Client: My target is the octanoyltransferase of Sodalis glossinidius: MSESLVIRQLGLQPYERVSFAMHRFTDARSTASADEIWLVQHPQVFTQGQAGKAEHLLQPGAIPVVQSDRGGQVTFHGPGQQVMYVLLDLRRRRLGVRSLVTLLEQTIVATLACFSISAHARTDAPGVYIGADKICSLGLRIRKGCSFHGLALNVAMDLSPFLRINPCGYAGLRMTQVSDLAPGTGIDDVAPVLLAECLRLMKASAGEIQGWDPAYYGT

The starting design is a 63-residue minibinder: MKQVIELFFGDKEKFDALVEKFKSNPDFVVEEVSENPNEFGTWHLVVTYDIDEDPDFDIYIGQ

Modelled complex:
Amino acid sequence: MSESLVIRQLGLQPYERVSFAMHRFTDARSTASADEIWLVQHPQVFTQGQAGKAEHLLQPGAIPVVQSDRGGQVTFHGPGQQVMYVLLDLRRRRLGVRSLVTLLEQTIVATLACFSISAHARTDAPGVYIGADKICSLGLRIRKGCSFHGLALNVAMDLSPFLRINPCGYAGLRMTQVSDLAPGTGIDDVAPVLLAECLRLMKASAGEIQGWDPAYYGT
Amino acid sequence: MKQVIELFFGDKEKFDALVEKFKSNPDFVVEEVSENPNEFGTWHLVVTYDIDEDPDFDIYIGQ
């Protein structure tokens, strides 16, 4: 059965506020709670994931560094990067962990194909690539059968802060973005396609797009 | 129905602890444990479980 998802467009939000809201949602949800997808951008921030080593945070400068409970190593968020958080009850959806990762990677591949960009997933690392360059980072946590965190698709952002870290722990990994490959393409062009492809691959429907739920938004 | 978890960790100590956590839990079958890190310096673990047994886990996915 295709269940209706709650879709939230959050705009530009501080990373820690959204992270707090995700934890509240995940801790409070029950089998009756609807799954949610959050579309968001963050002010510039480095986040350190659970698989990471401090040595890959090279020169953060004035950009804040926040410890995160997502999977993966250090990464960067900033305006013009489309973040999509996936708050799914995998038990109820009967969706396995590898199936979720594949679904998210294929969502990005399908989205980019709509802009004539040929991308691929790797068998040895979560994320989406164009040649050797990374265009989408993926980091999740799954606790009590429920996912949170998600993906970050580079669209039309300042990529230079990525030079201050070794994303994925690999020196020399290059980042790319949609607007470098399809000039003139921005968040407003990509976000609706990303959501539509995600829903299509999930075989899911959604109601009207919503904003914050006050019960989970923290200050 | 059999489901798969694939995990990658850049910290060998944390990776080894995770492997032992899954090995000690009868709800999971450890299928693969890499002997060497990949080109990104991460170790690879493959675990399977039966979704109908509804096992509990707390895992981190990403590179």

How does it sit on the target?

Consultant: The structures, and every judgment of whether binding rises, falls or holds, are computed rather than measured. The binder's fourth strand pairs with a target strand, Ile59 and Ile61 making backbone hydrogen bonds to target Ile142 and Leu140. Its first strand lies against target Val97 and Arg98, and its acidic side chains meet several target arginines.

Client: What does Asn38→Asp do in the binder?

Consultant: Asn38 sits in a loop and only grazes target Asp124. The mutant ranks lower and is set aside. It has no reliable pose, so repulsion between the two aspartates is only a plausible guess.

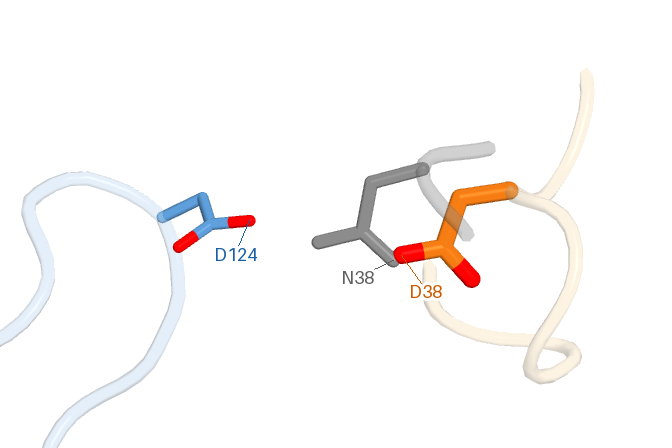
Asn38→Asp beside target Asp124, with the old side chain gray, the new one orange and the target blue. Only one of the repeated predictions is pictured each time, with dashes for its possible hydrogen bonds; the text counts only contacts that most of the models share.

Client: And Val4→Tyr/Glu39→Tyr/Tyr60→Asn?

Consultant: Val4 lies against target Arg98, loop residue Glu39 forms a salt bridge with target Arg122, and Tyr60 rests on target Gln50, Asp69 and Arg141. Predicted affinity decreases, so the parent sequence stays. The mutant cannot be placed with confidence. Losing a charge and an aromatic surface may matter, but no single mutation can be blamed.

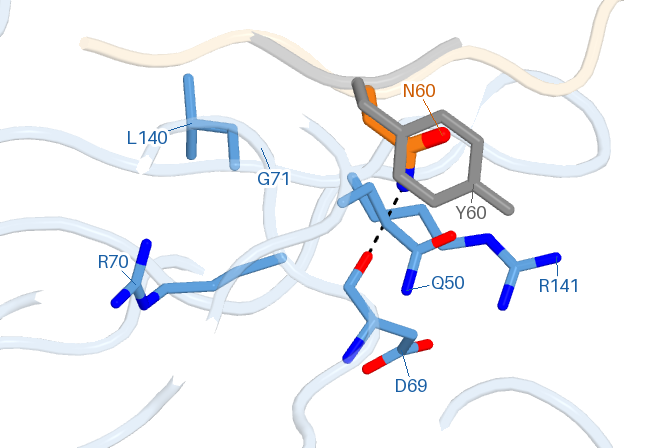
Tyr60→Asn with target Gln50, Asp69 and Arg141.

Client: What about Glu6→Asp/Gly10→Ile/Gly62→Tyr?

Consultant: Glu6, in the first strand, forms a salt bridge with target Arg98. In the loops, Gly10's backbone bonds to target Lys53, and Gly62 skims target Pro126 and its surroundings. This mutant ranks higher and becomes the parent sequence. Asp6 keeps the bridge with a shorter side chain, Ile10 meets target Gln73 and Tyr62 meets target Pro126, while binder Gln63 loses its backbone bond to target Gln73. This comparison alone cannot say which mutation helps.

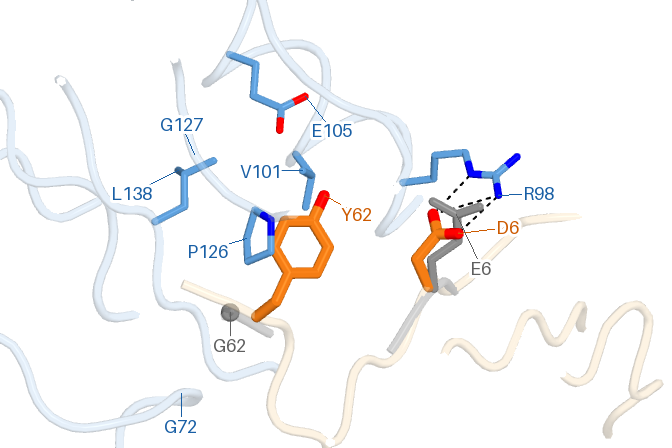
Gly62→Tyr and Glu6→Asp with target Arg98, Val101 and Pro126.

Client: How does Gln63→Leu fare?

Consultant: In this parent, the terminal Gln63 just brushes target Gly72. The mutant ranks far lower and is dropped. Leucine settles among target Val101, Pro126, Leu138, Gly139 and Leu140, but binder Ile51 and Asp52 lose hold of target Arg94. Reaching that hydrophobic patch may pull the binder away from contacts elsewhere.

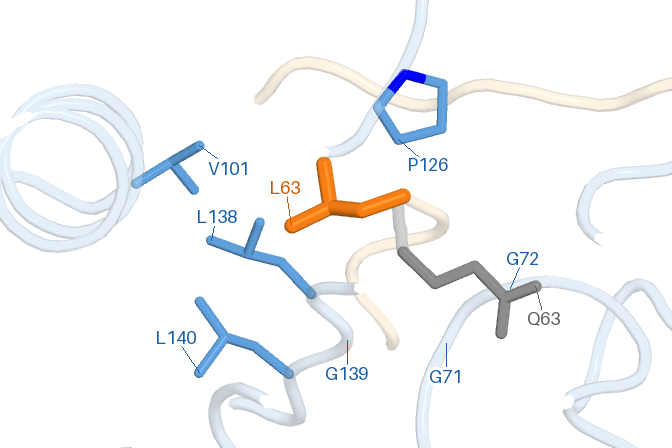
Gln63→Leu with target Val101, Pro126, Leu138 and Leu140.

Client: What happens with Tyr60→Phe?

Consultant: Tyr60, on the fourth strand, covers target Gln50, Asp69, Gly71 and Arg141. Predicted affinity is essentially unchanged, and the parent sequence is kept. Phenylalanine holds those contacts and adds target Arg70, suggesting that the ring matters more than the hydroxyl.

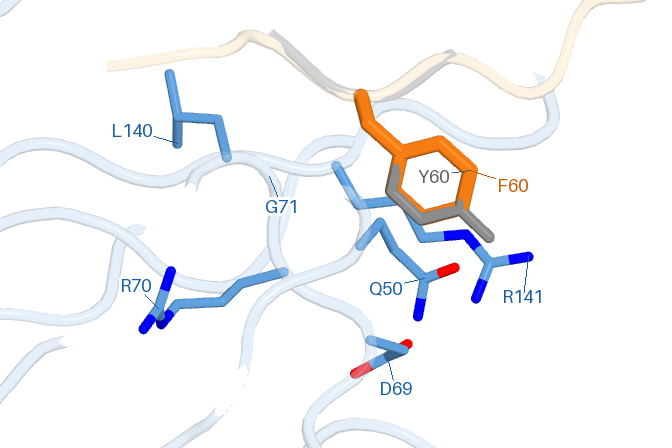
Tyr60→Phe with target Gln50, Asp69, Arg70 and Arg141.

Client: And Asn38→Lys?

Consultant: Asn38 now hydrogen-bonds to the backbone of target Asp124. The mutation is expected to hurt badly and is not kept. Lysine hardly reaches that aspartate, and binder Phe40 comes off target Arg122. An opposite charge apparently cannot replace a short, well-placed amide.

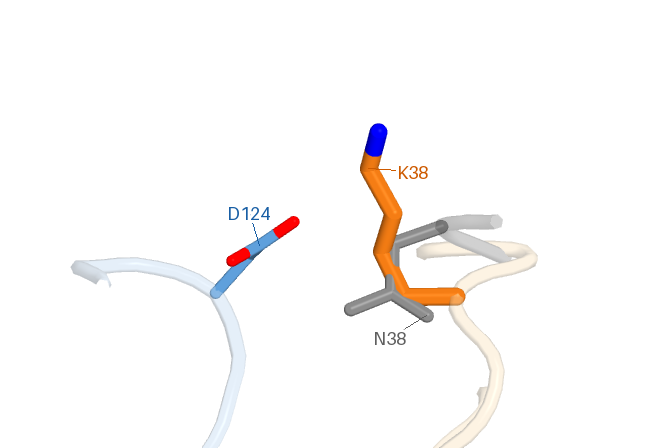
Asn38→Lys with target Asp124.

Client: What about His44→Tyr/Phe57→Leu/Asp58→Glu?

Consultant: His44, in the third strand, grazes target Thr123. Phe57 sits on target Val97 and Ile142, and Asp58 pairs with target Arg141. The mutant underperforms in silico by a wide margin, so the parent stands. Glu58 bridges to target Arg141 and Arg143, but neither Tyr44 nor Leu57 keeps a stable contact. Losing the phenyl ring is a likely cost, though it is not isolated here.

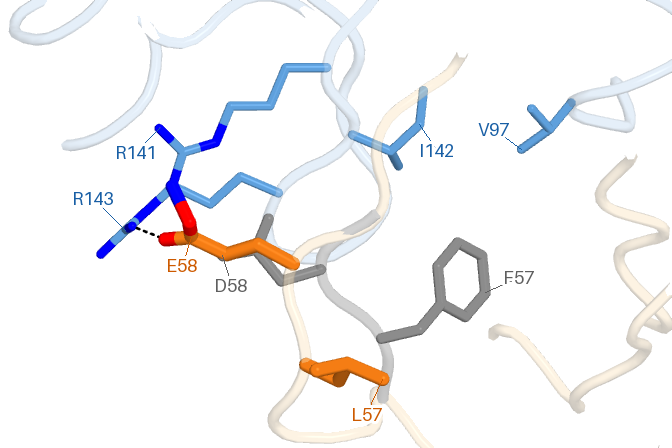
Asp58→Glu and Phe57→Leu with target Val97, Arg141, Ile142 and Arg143.

Client: How does Val4→Phe compare?

Consultant: Val4 touches target Arg98 and shares a backbone hydrogen bond with it. The mutant ranks about level, and valine stays. Phenylalanine preserves both interactions, and binder Ile59 regains contact with target Val97. The position probably tolerates the larger group because it works mainly through its backbone.

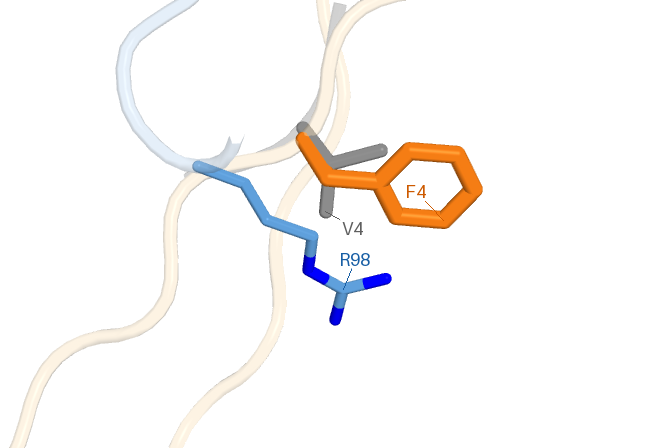
Val4→Phe with target Arg98.

Client: And Asp11→Glu/Asp54→Gln/Asp58→Leu?

Consultant: Loop residue Asp11 lightly touches target Lys53, while Asp54 and Asp58 form salt bridges with target Arg91 and Arg141. Predicted affinity decreases, and the set is left behind. Glu11 gains a bridge to target Lys53, Gln54 meets target Gly145, and the binder shifts, with Leu58 taking over Ile59's backbone bond to target Ile142. Removing two acids may let the strand slip out of register.

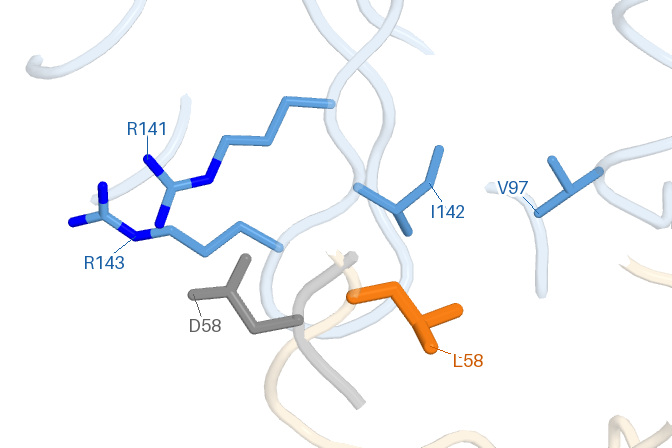
Asp58→Leu with target Arg141, Ile142 and Arg143.

Client: What does Phe57→Gln do?

Consultant: Phe57, just before the fourth strand, covers target Val97 and Ile142 and makes a backbone bond to target Lys144. The mutant ranks far lower and is discarded. Glutamine only skims target residues 142 to 144, and the binder's Ile51 and Asp52 let go of target Arg94. Together with the leucine mutant, this suggests that the patch needs a large hydrophobic ring.

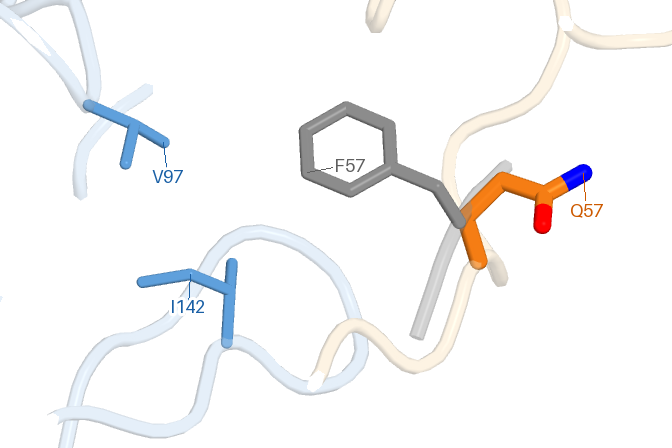
Phe57→Gln with target Val97 and Ile142.

Client: What about Tyr62→Gly?

Consultant: Tyr62 leans on target Pro126. The mutant outperforms its parent in silico and becomes the parent sequence. The restored glycine makes little contact itself, but binder Gln63 recovers its backbone bond to target Gln73, Ile59 meets target Val97, and Asp11 meets target Lys53. Removing the bulk probably lets the neighboring residues seat better.

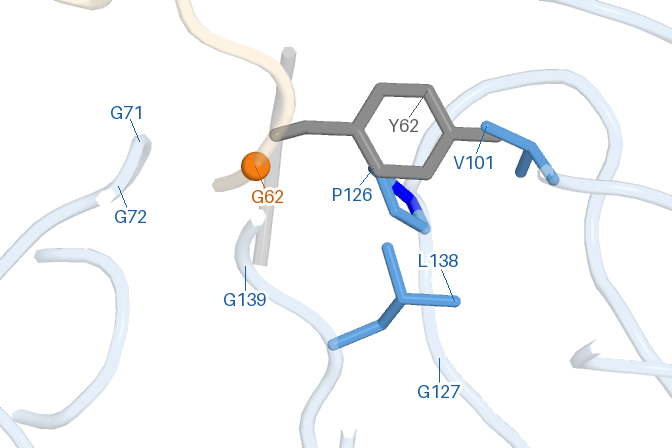
Tyr62→Gly with target Gly71, Gly72, Pro126 and Leu138.

Client: And Asp56→Glu?

Consultant: Asp56, in a loop, has only a glancing contact with target Lys144 here. Predicted affinity holds about steady, so aspartate remains. Glutamate reaches target Arg91 for a salt bridge, while binder Asn38 loses some contact with target Asp124. These may offset each other, or the extra bridge may simply be worth little.

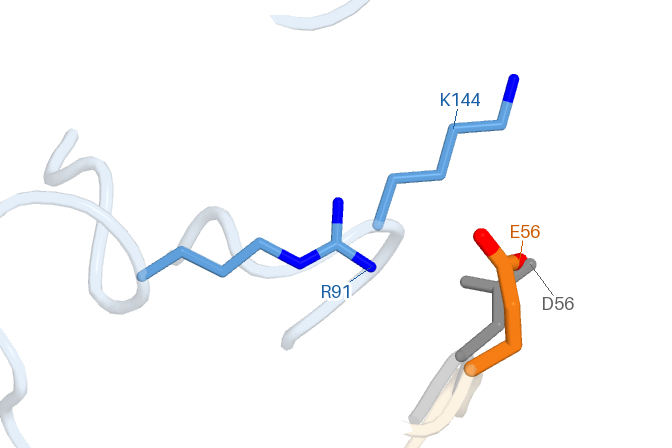
Asp56→Glu with target Arg91 and Lys144.

Client: How does Glu39→Val fare?

Consultant: Glu39 pairs with the positive charge of target Arg122. The mutation is expected to hurt and is not carried forward. Valine scarcely touches that arginine, and binder Asn38 loses its hold on target Asp124, although Asn36 gains a contact there. The salt bridge probably helps position the whole loop.

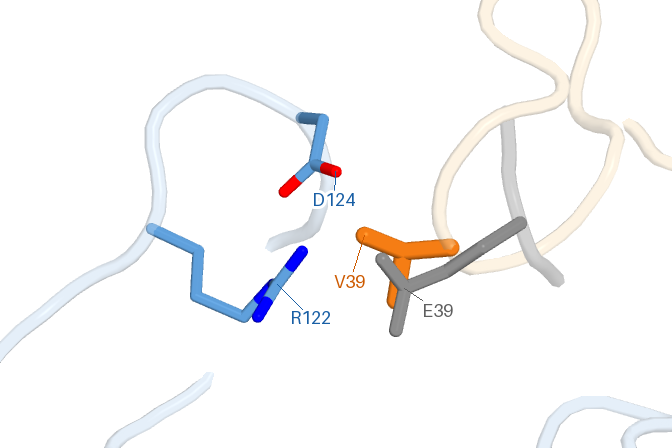
Glu39→Val with target Arg122 and Asp124.

Client: What happens with Ile10→Gly?

Consultant: Ile10 rests against target Gln73. Predicted affinity increases, and this becomes the parent sequence. Glycine restores the backbone hydrogen bond to target Lys53, while binder Asn38 gives up part of its contact with target Asp124. Glycine's flexibility may permit a loop shape that branched isoleucine resists.

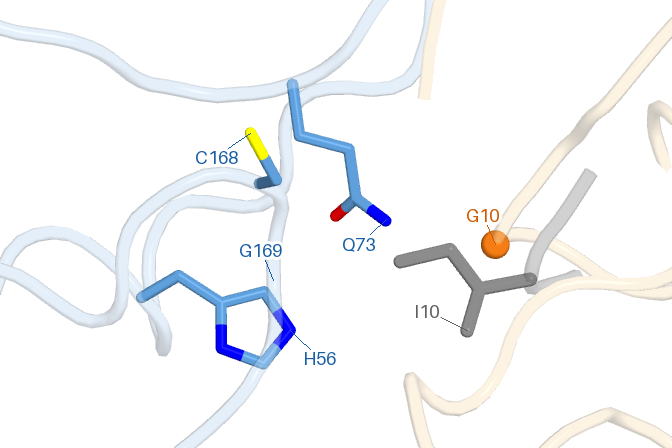
Ile10→Gly with target His56, Gln73 and Cys168.

Client: And Asn38→Tyr?

Consultant: Asn38 still hydrogen-bonds to the backbone of target Asp124. The mutant ranks far lower, so asparagine stays. Tyrosine finds no lasting contact, and binder Phe40 loses target Arg122, Ala125 and Tyr170. As with lysine, a larger side chain seems to dislodge the loop, while the aspartate result suggests that matching the size is not enough.

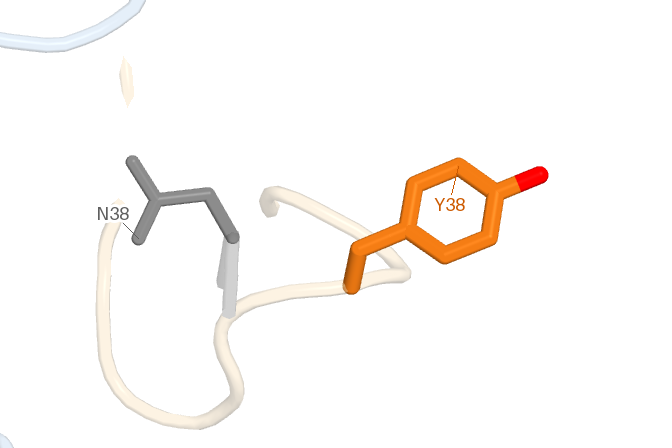
Asn38→Tyr, with the old binder laid onto the new pose.

Client: Which design ranks highest overall?

Consultant: The parent sequence that results from Ile10→Gly: MKQVIDLFFGDKEKFDALVEKFKSNPDFVVEEVSENPNEFGTWHLVVTYDIDEDPDFDIYIGQ

It ranks far higher than the start, and its interface is predicted with confidence. With both glycines restored, its only difference from the start is Glu6→Asp, which therefore earns the credit. Both acids bridge to target Arg98, so the contacts do not explain the size of the gain. The shorter side chain may have less freedom to lose on pairing.

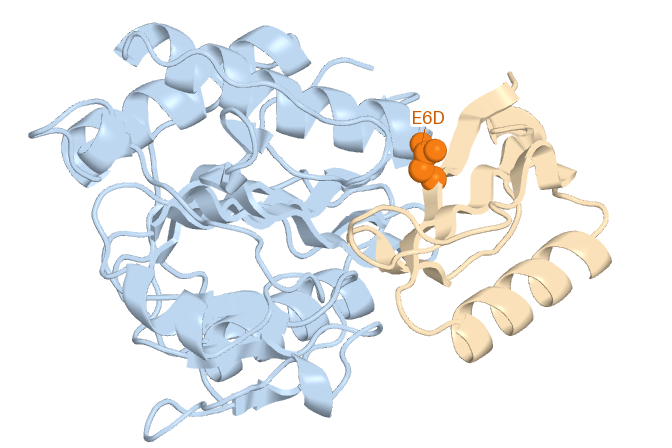
The final complex, with the target pale blue, the binder pale orange and the Glu6→Asp side chain as orange spheres.

Client: So what does this target want from a binder?

Consultant: The predictions favor a strand paired with target Leu140 to Ile142, with hydrophobic binder residues Ile5, Phe57, Ile59 and Ile61 gathered around target Val97. The isoleucines are supported by contacts alone, while mutants point to aromatic rings at binder positions 57 and 60, with either tyrosine or phenylalanine at 60.

Around that core, they favor acids facing arginines: aspartate at 6 for target Arg98, glutamate at 39 for target Arg122 and, less certainly, aspartates at 54 and 58 for target Arg91 and Arg141. They also favor asparagine at binder position 38, glutamine at 63 and glycine at 10 and 62, while allowing phenylalanine at 4 and glutamate at 56.

They disfavor bulk at those glycines, a charged or large residue at 38, a polar one at 57, and new hydrophobic contacts that come at the expense of existing backbone bonds and salt bridges.